# Changing a nanobody against a calcineurin-like phosphoesterase

The target is a calcineurin-like phosphoesterase domain-containing protein from Bacteroidota, possibly just one domain of it.

Target sequence: MIAGKTKFLCLNTNALESDYSNPVPDFSFIEQERQKDITRFEQTVVVMHARPTSDQFNNNVASVFQYSIKQFPNLLYCTNGHDHIYQKEDIFKDGIIYYGTPNIGKRQFLIFTITKDHYTHELVSY

Starting nanobody, numbered sequentially along the chain: DVQLVESGGGLVQPGGSLRLSCAASESNFKYRIMAWYRQGPGEQRELVAVIFPDGGAWYADSVKGRFTISRDNAKNMVYLLMSNLRPEDTAVYYCNRLLSRPWGQGTQVTVSS

Predicted structure:
Amino acid sequence: MIAGKTKFLCLNTNALESDYSNPVPDFSFIEQERQKDITRFEQTVVVMHARPTSDQFNNNVASVFQYSIKQFPNLLYCTNGHDHIYQKEDIFKDGIIYYGTPNIGKRQFLIFTITKDHYTHELVSY
Amino acid sequence: DVQLVESGGGLVQPGGSLRLSCAASESNFKYRIMAWYRQGPGEQRELVAVIFPDGGAWYADSVKGRFTISRDNAKNMVYLLMSNLRPEDTAVYYCNRLLSRPWGQGTQVTVSS
Repeated sequence: MIAGKTKFLCLNTNALESDYSNPVPDFSFIEQERQKDITRFEQTVVVMHARPTSDQFNNNVASVFQYSIKQFPNLLYCTNGHDHIYQKEDIFKDGIIYYGTPNIGKRQFLIFTITKDHYTHELVSY
Repeated sequence: DVQLVESGGGLVQPGGSLRLSCAASESNFKYRIMAWYRQGPGEQRELVAVIFPDGGAWYADSVKGRFTISRDNAKNMVYLLMSNLRPEDTAVYYCNRLLSRPWGQGTQVTVSS
């Protein structure tokens, strides 16, 4: 999905859904999306279910996943659900931050404001 | 169905080099993400190197700087050049599409003085 000049790469990363015909993460899909519509976006945000190091991520390929998403233009940050708590972590020590989103039951949400080459985030309590 | 034939294994001394080959019988080979795995005695199969359709490569930390993965799309071949081999590199080596089955027979690499 492209909004403005930002590509939102939405990935299924829940290893419980993986099989031979539908591997998770789907690296073929990631590679296809990297080559698709290359003139329509200048920066990238990755949205996923389970984050690397979580128990439902296929951690045997975590480093290959990191490599794959970093091939996209100007990867700004990653965000994930699944864990239902706010988290902020540079998982691979490479400057790419993974933001875990809280659930509505905690009366919190995240706002991201994206500009060219830049972003900010805010955890809002209500 | 995909057929995978690994070859090039053998006995080599520590510090030596060896090149593994993988012949893949697949019509869409040039679009596949290919990988080398290995399984040492009593160990689980582990990912060693990955090669993307455009030639980009990823390596496990244990082999970085010593192993080189490459491909020849015209011949449907994947290669693994192994240099500065160590006894801990002793394993059966398998090639496959990334995260795929079935497995071939593999090729044995033994590093021993």

All structures and binding effects here are computed estimates that only experiments could confirm.

## Trial 1: L99I

With L99I, the binder is predicted to fall far behind the starting design. Its L99, in CDR3, rests against the target's P23 and F27. Isoleucine is just as greasy but branches nearer the backbone, which may spoil the fit, though the variant has no reliable pose to check. Leucine stays.

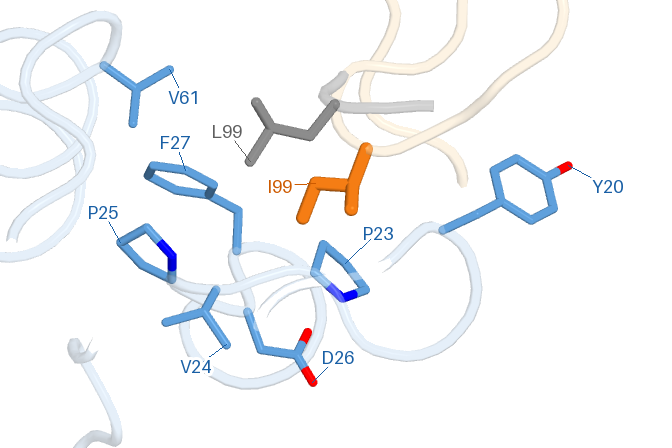
L99I laid onto the starting pose near the target's P23 and F27, with the old side chain gray, the new one orange and target residues blue. Only one of the repeated predictions is pictured each time, with dashes for its possible hydrogen bonds; the text follows the consensus of the predictions, so the two can differ.

## Trial 2: L98F

In a word, the prediction for L98F is "better". Leucine at this CDR3 position reaches only the target's F27, while phenylalanine also meets V61 and V64. The larger ring seems to cover more of this hydrophobic patch, and the change carries forward.

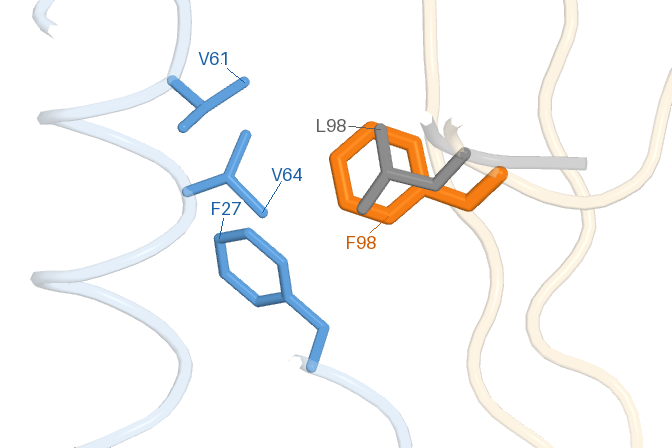
L98F with the target's F27, V61 and V64.

## Trial 3: L99I

Introduced beside F98, L99I is a setback for predicted binding. Isoleucine still touches the target's P23 and F27, but the binder's W58 loses contact with the target's Y67. A different shape here may shift how the whole nanobody sits. The change is dropped.

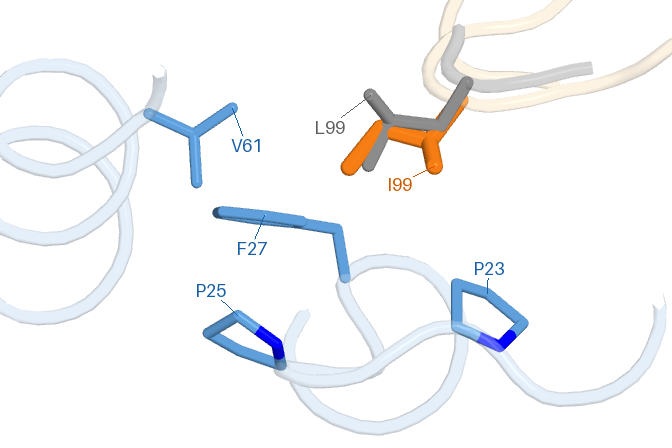
L99I with the target's P23, P25, F27 and V61.

## Trial 4: L99S

The L99S variant is expected to bind far less strongly than the best design so far. It cannot be placed with confidence, but serine is plausibly too short to cover the target's P23 and F27 as leucine does. It is discarded.

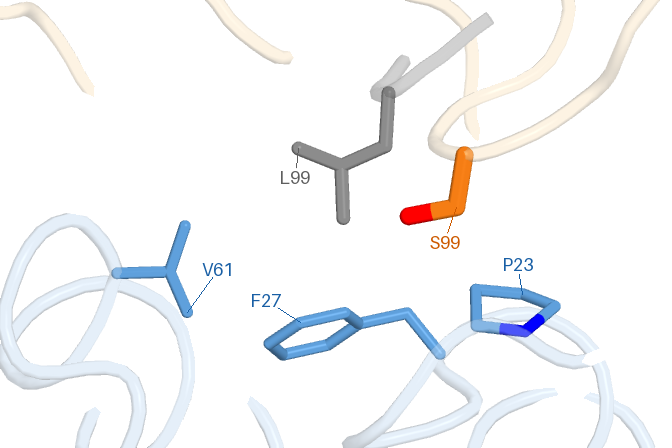
L99S near the target's P23, F27 and V61.

## Trial 5: G56Q

Carrying G56Q, the binder forms a much weaker predicted interaction. Glycine in CDR2 only grazes the target's Y67. Glutamine hydrogen-bonds to that tyrosine, but the binder's W58 loses its hydrogen bond to the target's S63. The loop may need glycine's small size or flexibility, and G56 stays.

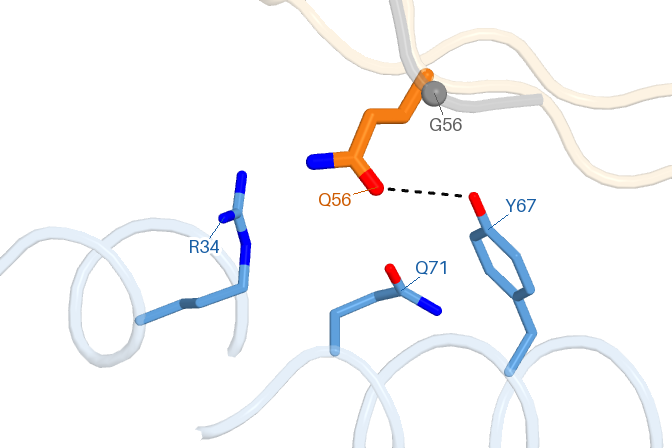
G56Q with the target's R34, Y67 and Q71.

## Trial 6: D54E, A57S and L99V

Assessed together, D54E, A57S and L99V fall far short of the best design so far in the prediction. Beforehand, the binder's D54 forms a salt bridge with the target's R34, the backbone of A57 hydrogen-bonds to the target's Y67, and L99 covers P23 and F27. With no dependable new pose, the cause is unclear, although valine shares isoleucine's early branch. None is kept.

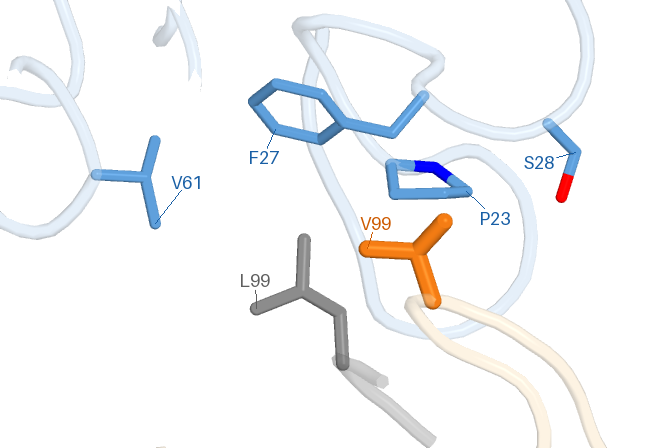
L99V near the target's P23, F27, S28 and V61.

## Trial 7: R32N, I33V and L99G

For R32N, I33V and L99G, the computed verdict is "much worse". The binder's R32 has no lasting target contact, but I33, in CDR1, and L99 both lean on the target's F27. Trimming both may leave that ring poorly covered, though the new pose is too uncertain to tell. The set is dropped.

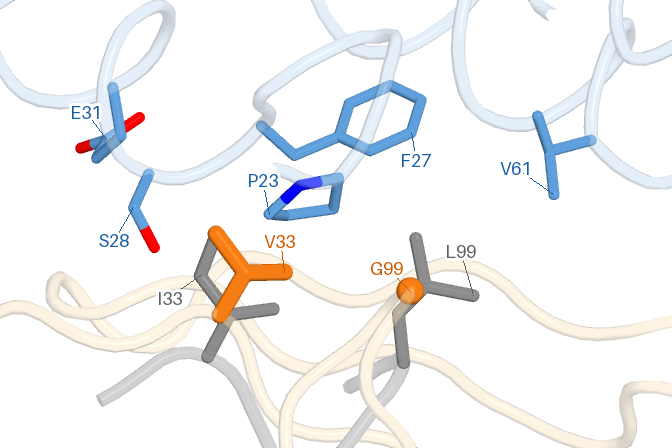
L99G and I33V near the target's P23, F27, S28 and E31.

## Trial 8: F52L and L99Q

Made together, F52L and L99Q improve predicted binding. The binder's L52, in CDR2, keeps the contact with the target's Y67, and Q99 keeps those with P23 and F27. Glutamine's unbranched stem can lie against a nonpolar surface despite its polar tip. The unchanged contacts don't explain the gain or show which change earns it. Both carry forward.

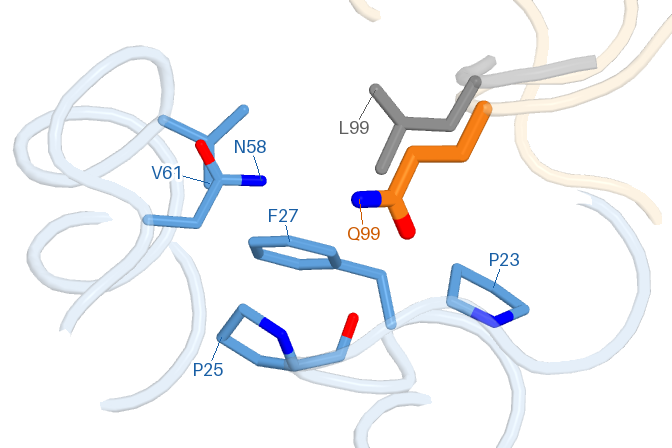
L99Q with the target's P23, P25, F27 and N58.

## Trial 9: D54M and G56N

The variant with D54M and G56N is modelled as binding far less strongly than the best design so far. Methionine gives up the salt bridge to the target's R34 and merely brushes E31, R34 and Q35. Asparagine settles against the target's Y67 and hydrogen-bonds to Q71, while the binder's L52 gains contact with E31. Either the lost bridge or the lost glycine could outweigh these additions. Neither change stays.

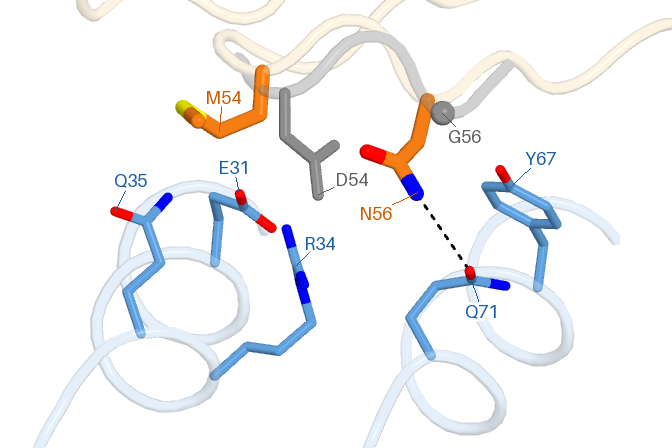
D54M and G56N with the target's E31, R34, Q35, Y67 and Q71.

## Trial 10: L52I and R101L

With L52I and R101L, the expected interaction is much weaker. The binder's L52 had met the target's Y67, and R101, in CDR3, had rested on Y20. Both replacements could in principle sit against a tyrosine, and without a trustworthy pose the loss goes unexplained. Both are dropped.

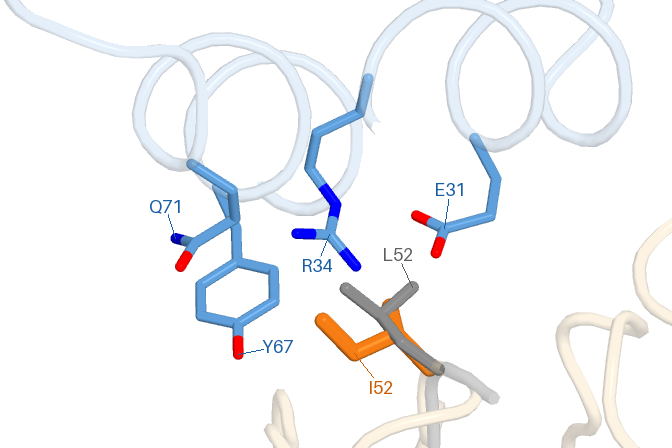
L52I near the target's E31, R34, Y67 and Q71.

## Trial 11: I33V, F98W and Q99E

Combining I33V, F98W and Q99E gives a binder predicted to trail the best design so far by a wide margin. All three original side chains touch the target's F27. Shrinking one, enlarging another and charging the third may disrupt that cluster, but no clear pose emerges to confirm it. None is retained.

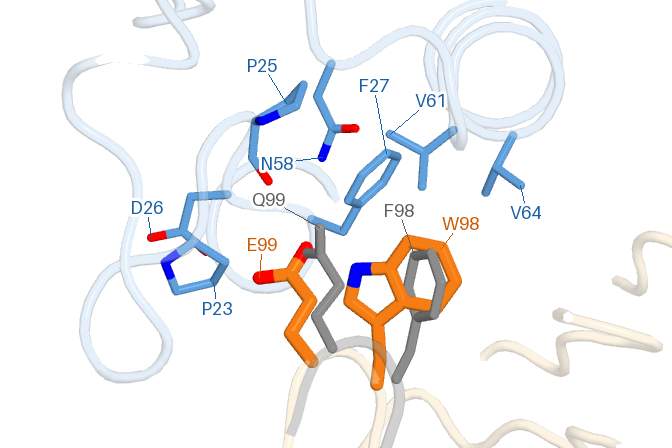
Q99E and F98W laid onto the earlier design's pose near the target's P23, D26, F27, V61 and V64.

## Trial 12: L52F, P53T and R101I

The predicted result of L52F, P53T and R101I comes down to "better". The binder's restored F52 touches the target's E31 as well as Y67. Proline at 53 only rested against E31, whereas threonine keeps that contact and hydrogen-bonds through both backbone and side chain, which proline cannot do as a donor. The binder's I101 takes over arginine's contact with the target's Y20.

The new hydrogen bonds are an appealing explanation, but no change is tested alone. All three carry forward.

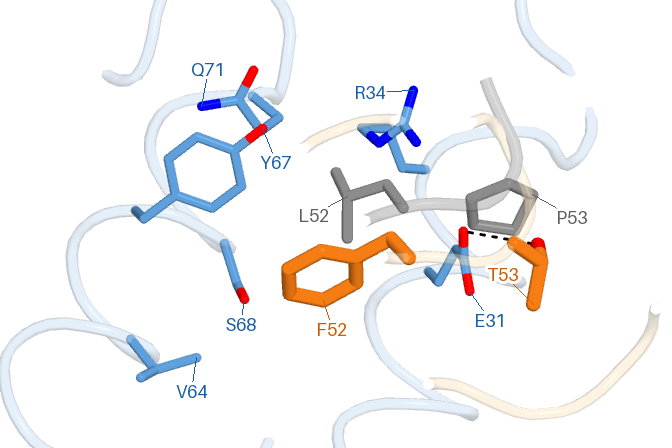
L52F and P53T with the target's E31, R34 and Y67.

## Trial 13: D54M

On its own, D54M is neutral for predicted binding. Aspartate bridges to the target's R34 but also sits near the like-charged E31. Methionine loses both attraction and repulsion, keeps the backbone hydrogen bond to E31, and lies against E31 and Q35. These effects may cancel, so D54 stays. This also casts suspicion on G56N in trial 9, although the surrounding loop differed there.

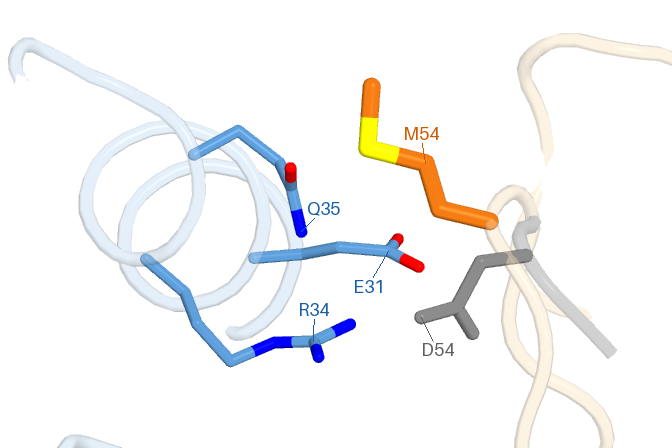
D54M with the target's E31, R34 and Q35.

## Trial 14: K30Y and D54M

The variant with K30Y and D54M is expected to bind about as strongly as the best design so far. Neither lysine nor tyrosine at this CDR1 position holds a target contact, and methionine makes the same trade as before. The binder's T53 loses some packing against the target's E31 at no evident cost. Neither change is adopted.

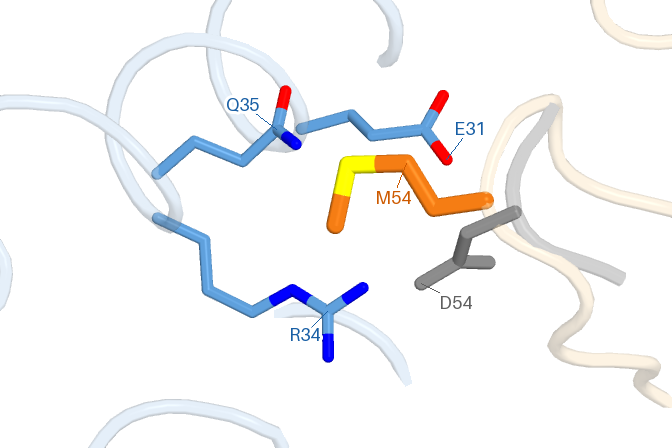
D54M beside the target's E31, R34 and Q35.

## Trial 15: I33F and T53S

Carrying I33F and T53S, the binder has a far weaker computed interaction. Phenylalanine may crowd the target's F27 where isoleucine fitted, and serine keeps threonine's hydroxyl but loses a methyl group near the target's E31. The pose is unresolved, so both remain guesses. The pair is dropped.

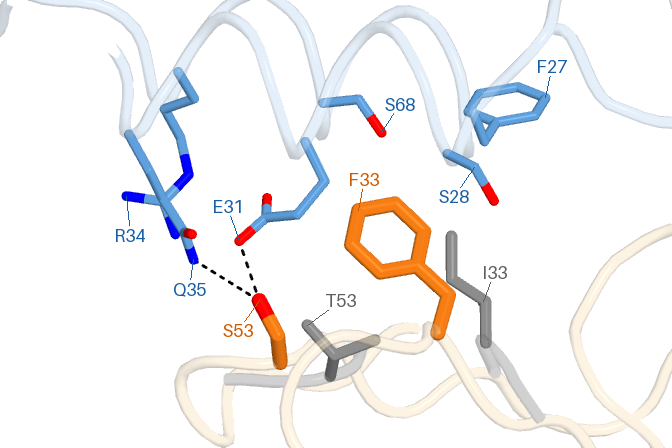
T53S and I33F near the target's F27, S28, E31 and R34.

## Trial 16: Y31N

With Y31N, the binder is predicted to perform much like the best design so far. Neither side chain at this CDR1 position engages the target steadily, which probably explains the indifference. Tyrosine stays.

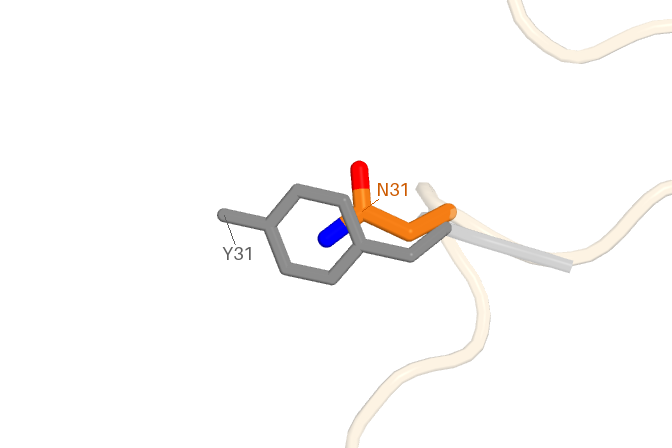
Y31N, with no target residue close enough to be drawn.

## Trial 17: I33P, F98L and I101R

For I33P, F98L and I101R, the forecast is "far worse". Proline keeps the contact with the target's F27 and adds S28, arginine still meets Y20, and the binder's V50 gains the target's V64. But leucine at 98 no longer reaches V61 or V64, the binder's W58 loses its hydrogen bond to S63, and Q99 leaves P23. Undoing trial 2's gain probably contributes, and proline may also distort CDR1. All three are discarded.

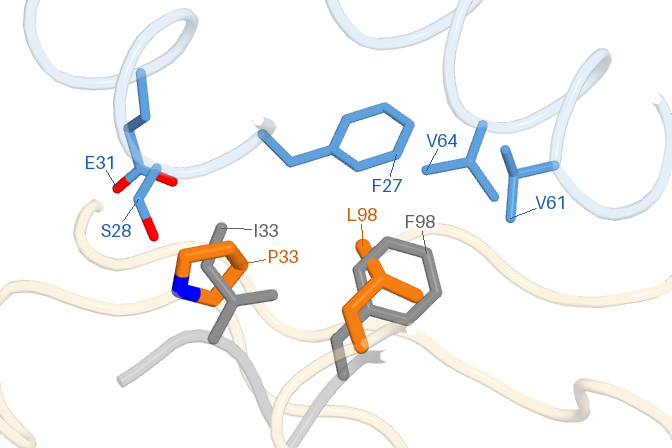
I33P and F98L with the target's F27, S28, V61 and V64.

## Trial 18: R32N, I33P and Q99N

Introduced together, R32N, I33P and Q99N are a large setback for predicted binding. The binder's N32 gains a hydrogen bond to the target's S28, P33 touches F27 and S28, and V50 again meets V64. The shorter N99 keeps F27 and hydrogen-bonds to the backbone of the target's P25, but loses P23. That loss or the proline may outweigh the new bonds, and none of the changes is kept.

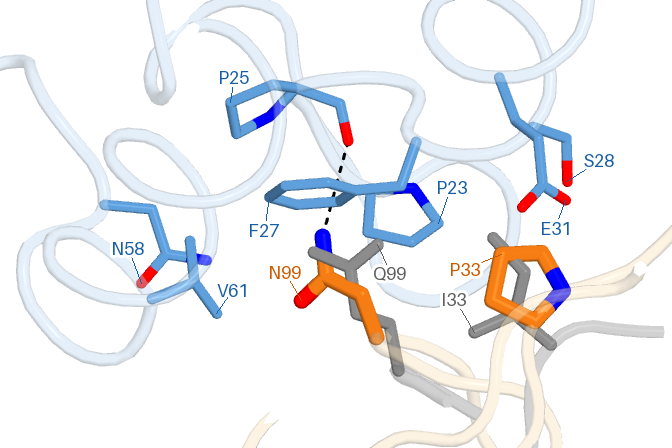
Q99N and I33P with the target's P23, P25, F27 and S28.

## The final design

The best design overall comes from trial 12. It differs from the start by P53T, L98F, L99Q and R101I, with F52 restored, and is predicted to bind far better, through a confidently modelled interface.

Final sequence: DVQLVESGGGLVQPGGSLRLSCAASESNFKYRIMAWYRQGPGEQRELVAVIFTDGGAWYADSVKGRFTISRDNAKNMVYLLMSNLRPEDTAVYYCNRFQSIPWGQGTQVTVSS

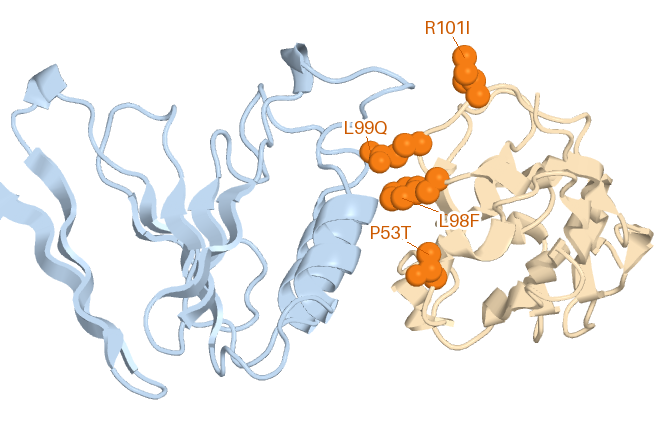
The final complex, with the target pale blue, the binder pale orange and side chains that differ from the start as orange spheres.

## What this target wants

The predictions favor close coverage of the target's F27 by binder positions 33, 98 and 99. Phenylalanine at 98, which also reaches V61 and V64, is the only gain traced to a single change. At 99, leucine or glutamine spans P23 and F27, while isoleucine and serine fare poorly. Isoleucine is the safest choice at 33, since every variant replacing it does much worse, though always alongside other changes. Isoleucine at 101 covers the target's Y20.

In CDR2, the favored arrangement has phenylalanine at 52 against the target's E31 and Y67, threonine at 53 hydrogen-bonding to E31, the backbone of 57 bonding to Y67, and tryptophan at 58 across S63, V64 and Y67. Position 54 accepts aspartate or methionine in this setting, so its salt bridge appears dispensable. Binder positions 30 and 31 tolerate the changes tried.

The predictions argue against replacing G56, putting short or early-branching side chains at 99, and adding hydrogen bonds at the expense of existing contacts.